The target is an antibiotic biosynthesis monooxygenase from Pseudomonadota: MAAGVILEVKAKPGTGDELVAFFRSILPETRAHDGCTSVETLRNSDDPDLVVVVEVWESREQYEKYLAWQRDRGTSARLIGRLAESPSIRHFELTDA

Our starting binder is a nanobody, numbered sequentially along its chain: EVQLVESGGGVVQPGGSLRLSCAASGFTSIINIMYWYRQAAGIERELIASIDIDGTTKYVDSVKGRFTISRDNSENTMYLQMNSLRAEDTGLYYCAAEEKNPYRTREYWGQGTLVTVSS

Co-folded model of the target and the binder:
Amino acid sequence: MAAGVILEVKAKPGTGDELVAFFRSILPETRAHDGCTSVETLRNSDDPDLVVVVEVWESREQYEKYLAWQRDRGTSARLIGRLAESPSIRHFELTDA
Amino acid sequence: EVQLVESGGGVVQPGGSLRLSCAASGFTSIINIMYWYRQAAGIERELIASIDIDGTTKYVDSVKGRFTISRDNSENTMYLQMNSLRAEDTGLYYCAAEEKNPYRTREYWGQGTLVTVSS
């Protein structure tokens, strides 16, 4: 069953544009990663520092391997250094609705 | 509230040893993996070691053979044994932990403990 992932992040105050630019720089590689079906980056209309990344993967296992890879190469640490709050990753199964 | 508290930092001579601890509290789910990051002045934070719940460890090349990560799952505590310390190991050492349940993954960080290797 295809896996959905919602990553919610809050940029340090006033740095939402820089956070979006960071995602712009890294997400092309994510889209090319084995098992990644789609990635969409959303920014809250009322809070420009709140960004949500919505992802679809062929499996949760492939996503978890990708996450570990980003951790091991230091990309996760660079993302975290831009945030005001701990990131939240929520996991889903796609449905036929 | 989730908290990660580092301790054990200090001043040490080159070739010396230190042991860092990271005590985790306030978690309501499994702490799946814990890590140490380090940040030297003027340099971005880098991952140096990780350990998962099964005890599988990973290290960056610059610390392999000198640093040993371990964890006590019953106490939710992680350790970093640092031997053969060098001046380039000076920096602020942060612990981090991934809390995981079937629905959510969260990552948390401590405030850091300073390690100074003075030559």

The structures and binding effects we discuss, however plausible, are predictions rather than measurements.

The first trial makes two mutations in the binder's CDR3 loop, E98N and Y103F. E98 forms a salt bridge with target R71, and Y103 shares a backbone hydrogen bond with target H91. In this binder, the pair reduces predicted binding, so the starting design remains the parent, our best so far. The variant has no reliable pose. Since phenylalanine can make the same backbone bond, the lost charge at 98 is the likelier cause.

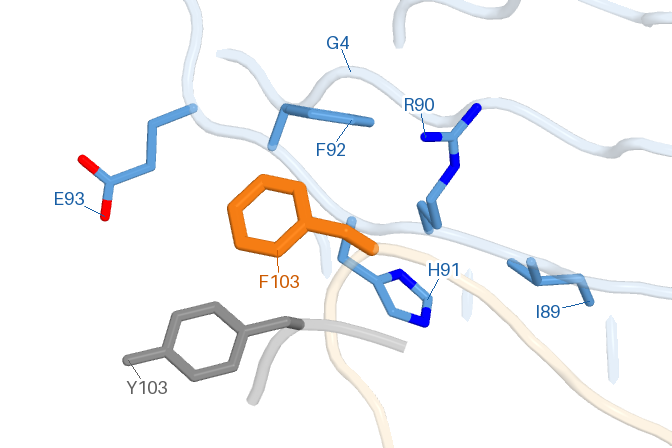
Y103F overlaid on the parent's pose near target R90, H91 and F92, with the old side chain gray, the new one orange and target residues blue. Dashes in these pictures mark polar contacts in a single prediction; the text counts only contacts that most of the models share.

Further along CDR3 come E107I and Y108E. The backbone of E107 hydrogen-bonds to target S86, and Y108 rests against that same serine. With these mutations, the predicted affinity rises sharply, and the variant becomes the parent. I107 now lies against target P87, while E108 hydrogen-bonds to S86. Binder Y37, K58 and K100 also gain close contact with target I80, D72 and E64, respectively. A nonpolar group beside proline and a polar one beside serine both make chemical sense, though this trial cannot divide the credit.

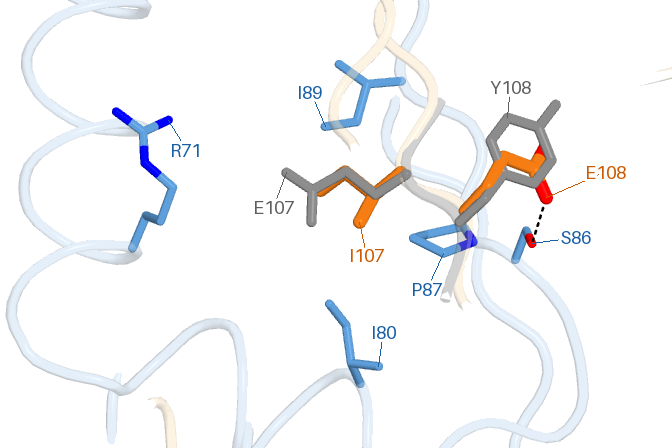
E107I and Y108E with target I80, S86, P87 and I89.

Next are Y35A and T105A. Y35, in CDR1, leans on target R71. T105, in CDR3, pairs its backbone with target I89, nestles against that residue and hydrogen-bonds to target H91. All told, this variant is predicted to bind far more weakly, and we keep the parent. No dependable pose emerges. Alanine trims both side chains to a methyl group, presumably removing support at two separate sites.

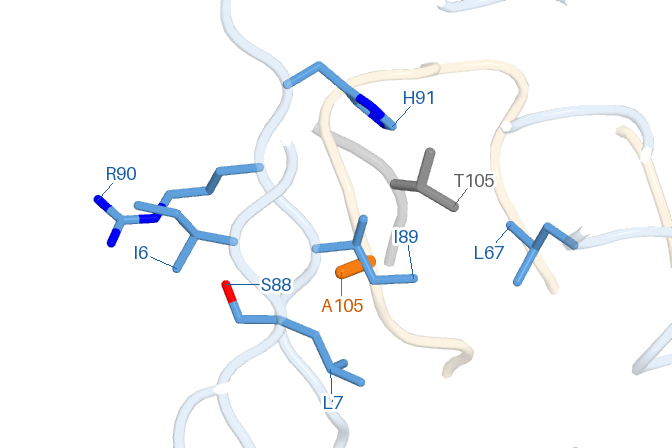
T105A overlaid on the parent's pose, near target I89, R90 and H91.

Now take K58S with T105I. K58, in CDR2, forms a salt bridge with target D72, and T105 holds the target strand at I89 and H91. For this variant, computed affinity is greatly decreased relative to the parent. Its placement is uncertain, so we reason from chemistry: serine has no charge to offer the aspartate, and isoleucine keeps threonine's branching but lacks its hydroxyl. Either loss could matter.

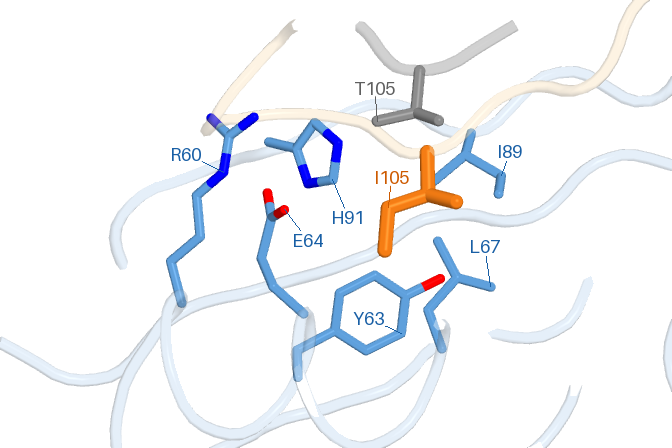
T105I on the parent's pose, with target L67, I89 and H91.

The following trial combines P102R and I107Y in CDR3. P102 accepts a backbone hydrogen bond from target R60, and I107 touches target P87. Relative to the parent, the expected affinity is lowered. R102 keeps the backbone bond, and Y107 still meets P87 while bonding through its backbone to target S86. However, binder framework residues Y37, E44 and L47 lose their packing against target I80, R78 and D72. Perhaps the larger ring shifts how the nanobody sits.

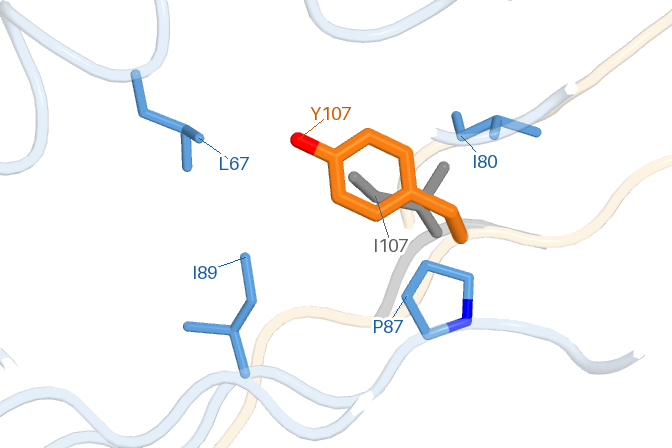
I107Y among target L67, I80, P87 and I89.

K58N and T105A change the lysine that pairs with target D72 and the threonine that meets target I89 and H91. Binding-wise, the variant is predicted to be severely impaired, and it is set aside. There is no trustworthy pose to inspect. Asparagine cannot form the salt bridge, nor alanine a side-chain hydrogen bond, so both may contribute.

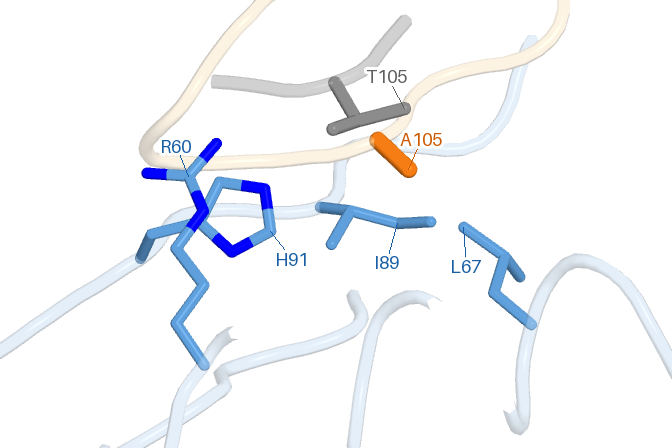
T105A on the parent's pose, with target R60, L67, I89 and H91.

Here is a single mutation, K100H. This CDR3 lysine lies against E64, on a target helix, and forms a salt bridge with it. In this binder, K100H boosts predicted binding and is carried forward. H100 hydrogen-bonds to E64, binder E98 settles against target R71, and binder I107 loses its packing with target P87. The shorter histidine may fit this helix better while still giving the glutamate a polar partner.

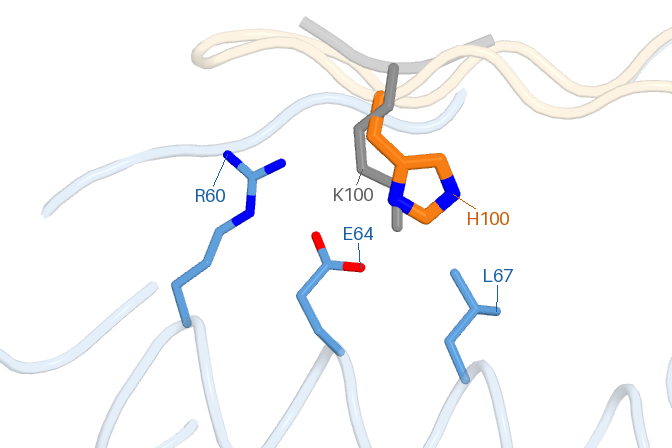
K100H beside target R60, E64 and L67.

We turn to Y103D and R104P. Y103 pairs backbone to backbone with target H91, and R104 lies along target R90. With these mutations, the modelled affinity falls steeply, and no convincing pose is found. Proline lacks a backbone NH and restricts the chain's shape, which could disrupt pairing with the target strand. The new negative charge at 103 may also play a part.

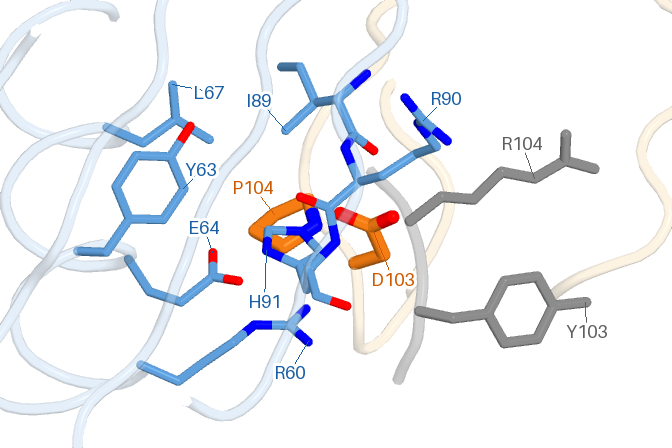
Y103D and R104P on the parent's pose, near target I89, R90 and H91.

Then we have N101D and T105Y. The backbone of N101 hydrogen-bonds to target R60, while T105 sits against target I89 and bonds to H91. All told, the variant is expected to bind much more weakly than the parent. Its pose is unresolved. Tyrosine may be too large for the threonine's place, although we cannot separate that from the added charge at 101.

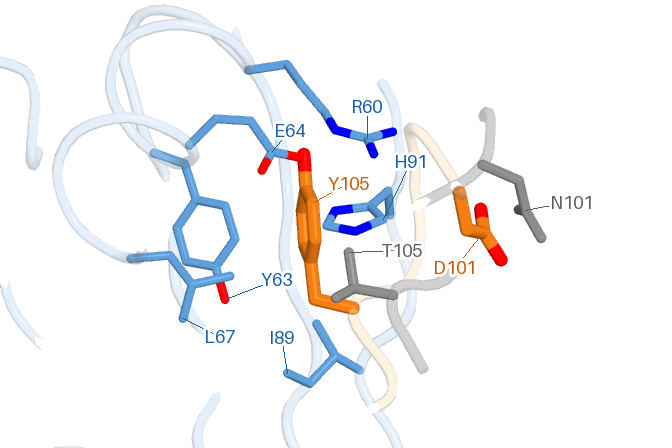
N101D and T105Y on the parent's pose, with target R60, E64, I89 and H91.

Over in CDR1, I33W and Y35R replace residues that both touch target R71. Predicted affinity is strongly decreased relative to the parent, and the binder cannot be placed reliably. An arginine beside R71 could be repelled, and a tryptophan could crowd the same spot.

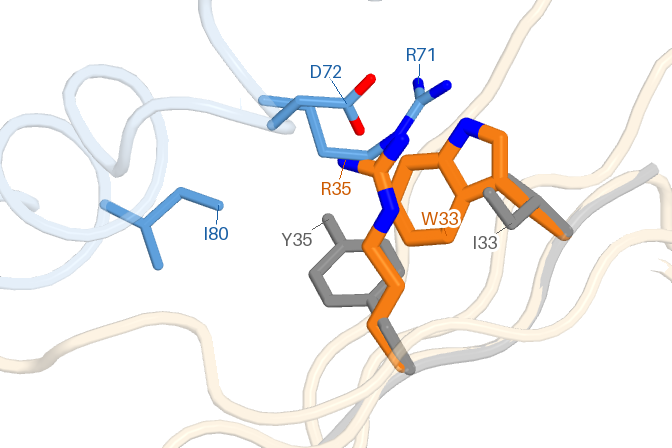
I33W and Y35R on the parent's pose, near target R71, D72 and I80.

Consider I107F with E108Y. In the parent, both positions hydrogen-bond to target S86, I107 through its backbone. The computed affinity is lowered a great deal. F107 keeps its backbone bond and reaches target I80 and P87, but Y108 only grazes S86. Binder Y35 gains a hydrogen bond to target R71, while H100 loses its bond to target E64, T105 and W109 lose packing with target I89 and L83, and R104 approaches the like charge of target R90. The new contacts apparently fail to repay these costs.

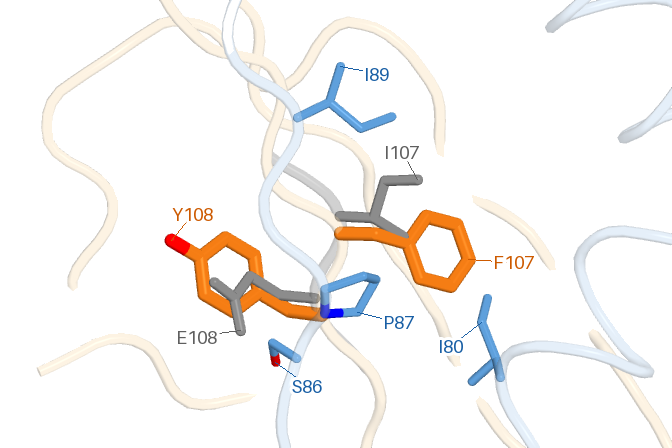
I107F and E108Y with target I80, S86, P87 and I89.

P102Y and T105Y put tyrosines where the binder's proline bonds to target R60 and its threonine engages target I89 and H91. In terms of predicted binding, the variant is badly impaired. It yields no reliable pose. The earlier T105Y variant has a different companion mutation and fares similarly, which points toward position 105 without proving it responsible.

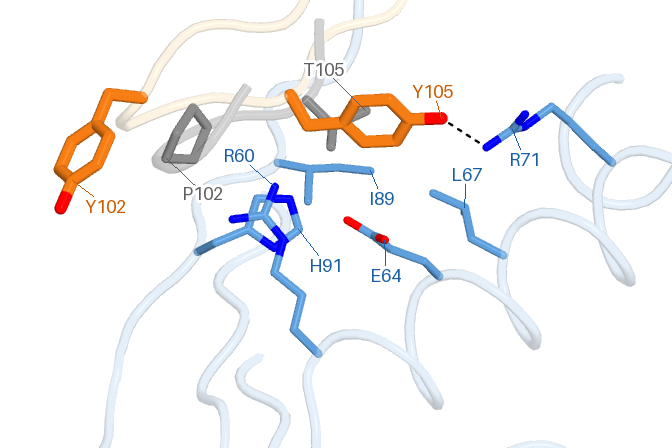
P102Y and T105Y with target R60, L67, I89 and H91.

Now E108Y comes alone, exchanging the glutamate that hydrogen-bonds to target S86 for the original tyrosine. In this binder, E108Y greatly reduces predicted binding and leaves the pose uncertain. Here we can assign the effect to one position. The lost bond to the serine is a likely reason, and it suggests that Y108E supplies at least part of the earlier gain.

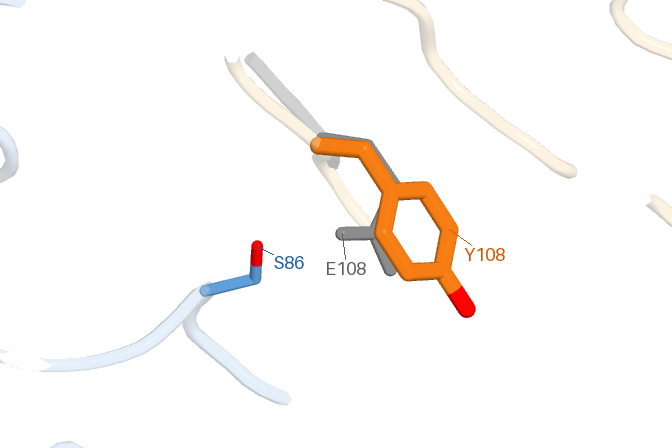
E108Y beside target S86.

The next pair is H100K and I107W. H100 hydrogen-bonds to target E64, and the backbone of I107 to target S86. With these mutations, the expected affinity falls a long way. K100 recovers its salt bridge, and W107 keeps the backbone bond while spreading across target L67, I80, P87 and I89. Yet binder E44, L47 and E98 lose packing against target R78, D72 and R71. Giving up the histidine probably costs something, and the bulky tryptophan may push the rest of the interface out of place.

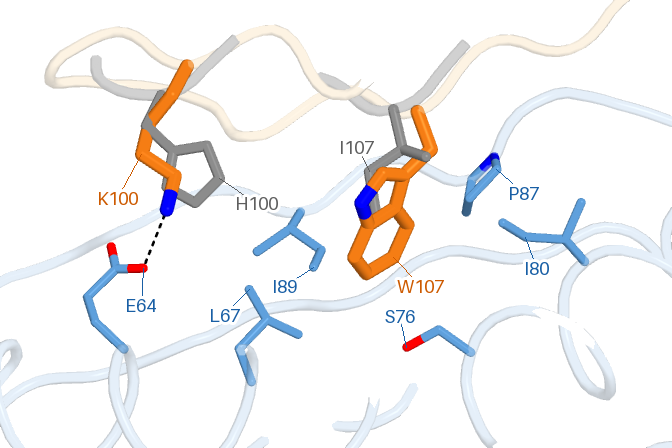
H100K and I107W with target E64, L67, I80, P87 and I89.

Y35I and Y103R replace two binder tyrosines, one resting on target R71 and the other paired with the backbone of target H91. All told, this variant is predicted to bind more strongly, and it becomes the parent. I35 still touches R71, and R103 keeps the backbone bond. Neither contact needs an aromatic ring, but the contacts do not explain the gain or tell us which mutation supplies it.

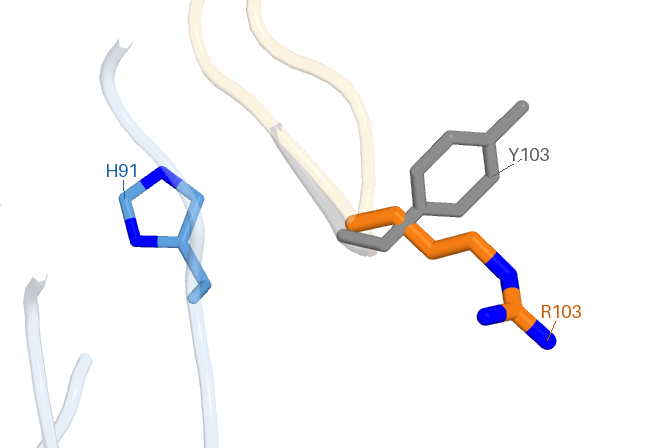
Y103R beside target H91.

P102R, on its own, changes the residue whose backbone hydrogen-bonds to target R60. Computed affinity is roughly matched to the parent, so proline stays. R102 makes the same bond, as we might expect when the side chain is not involved. Although the parent has changed since, this suggests that I107Y is the costly half of the earlier pairing with P102R.

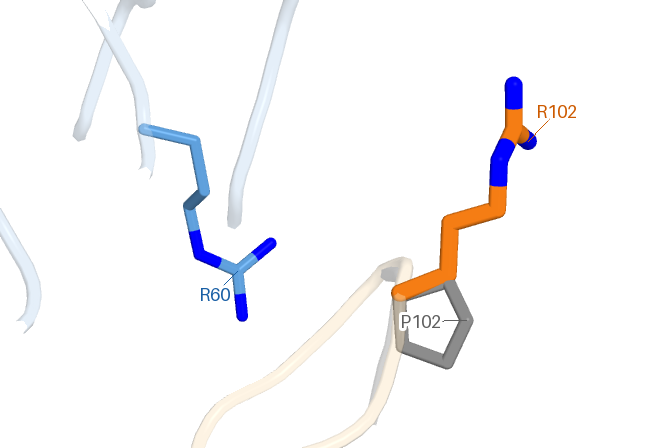
P102R beside target R60.

Consider R103Y together with E108Y. R103 pairs with the backbone of target H91, and E108 hydrogen-bonds to target S86. Relative to the parent, the predicted affinity is lowered. Y103 preserves the pairing, but Y108 scarcely reaches S86, and binder T105 loses its backbone bond to H91. This fits a preference for glutamate at 108, though removing the arginine may contribute too.

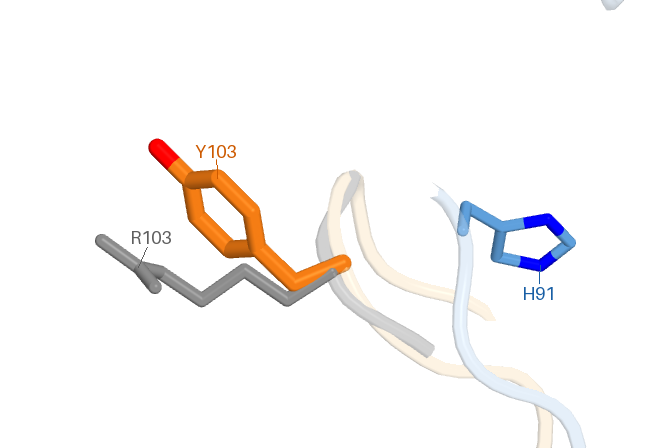
R103Y beside target H91.

We come to P102F and T105H. P102 bonds through its backbone to target R60, and T105 is hydrogen-bonded to both target I89 and H91. Binding-wise, the variant is modelled as heavily impaired, so the parent stands. No clear pose emerges. Histidine can form hydrogen bonds, but its ring may not fit where threonine does, and an effect of the phenylalanine cannot be excluded.

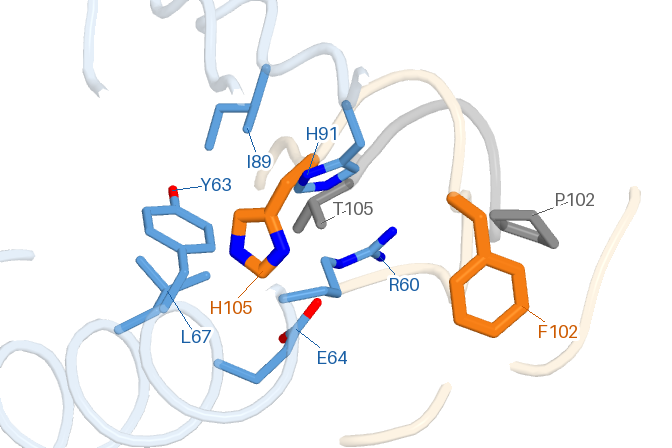
P102F and T105H on the parent's pose, with target R60, L67, I89 and H91.

The best design overall carries Y35I, K100H, Y103R, E107I and Y108E. Its interface is modelled with confidence, and its predicted binding is far better than that of the starting nanobody.

Here is its sequence: EVQLVESGGGVVQPGGSLRLSCAASGFTSIINIMIWYRQAAGIERELIASIDIDGTTKYVDSVKGRFTISRDNSENTMYLQMNSLRAEDTGLYYCAAEEHNPRRTRIEWGQGTLVTVSS

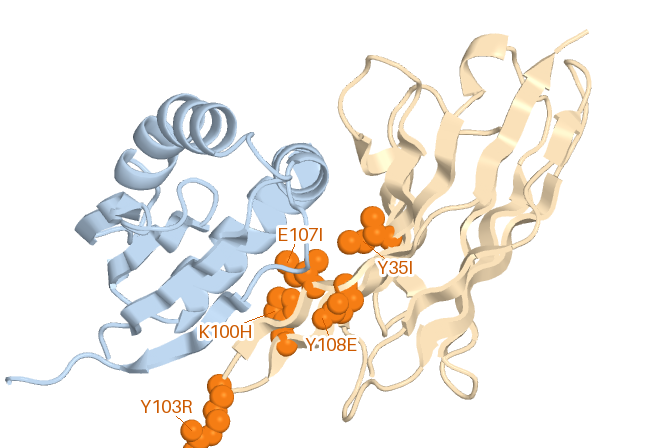
The whole final complex, with the target pale blue, the binder pale orange and the side chains that differ from the start as orange spheres.

So what does this target want from a binder? The predictions favor a CDR3 that runs along the target strand from I89 to H91, with backbone bonds from binder positions 103 and 105. They favor keeping the small, hydroxyl-bearing threonine at 105: every variant replacing it fares much worse, though each also carries a second mutation. The clearest preferences are glutamate over tyrosine at 108, facing target S86, and histidine over lysine at 100, facing target E64. Position 102 works through its backbone and accepts proline or arginine. Isoleucine at 35 and arginine at 103 are favored as a pair.

Around that core, the favored design surrounds target R71 with nonpolar I33 and I35 and acidic E98. It offers K58 to target D72, and E44 to target R78 and R82. The framework aromatics Y37 and W109 cover the target patch that includes A77, I80, L83 and P87.

The predictions disfavor variants that remove the charges at binder 58 or 98, put aspartate and proline at 103 and 104, or bring bulk and positive charge against target R71, although all of that evidence comes from paired mutations. With the same caution, they favor isoleucine over an aromatic residue at 107, where extra local contact repeatedly comes with losses elsewhere in the interface.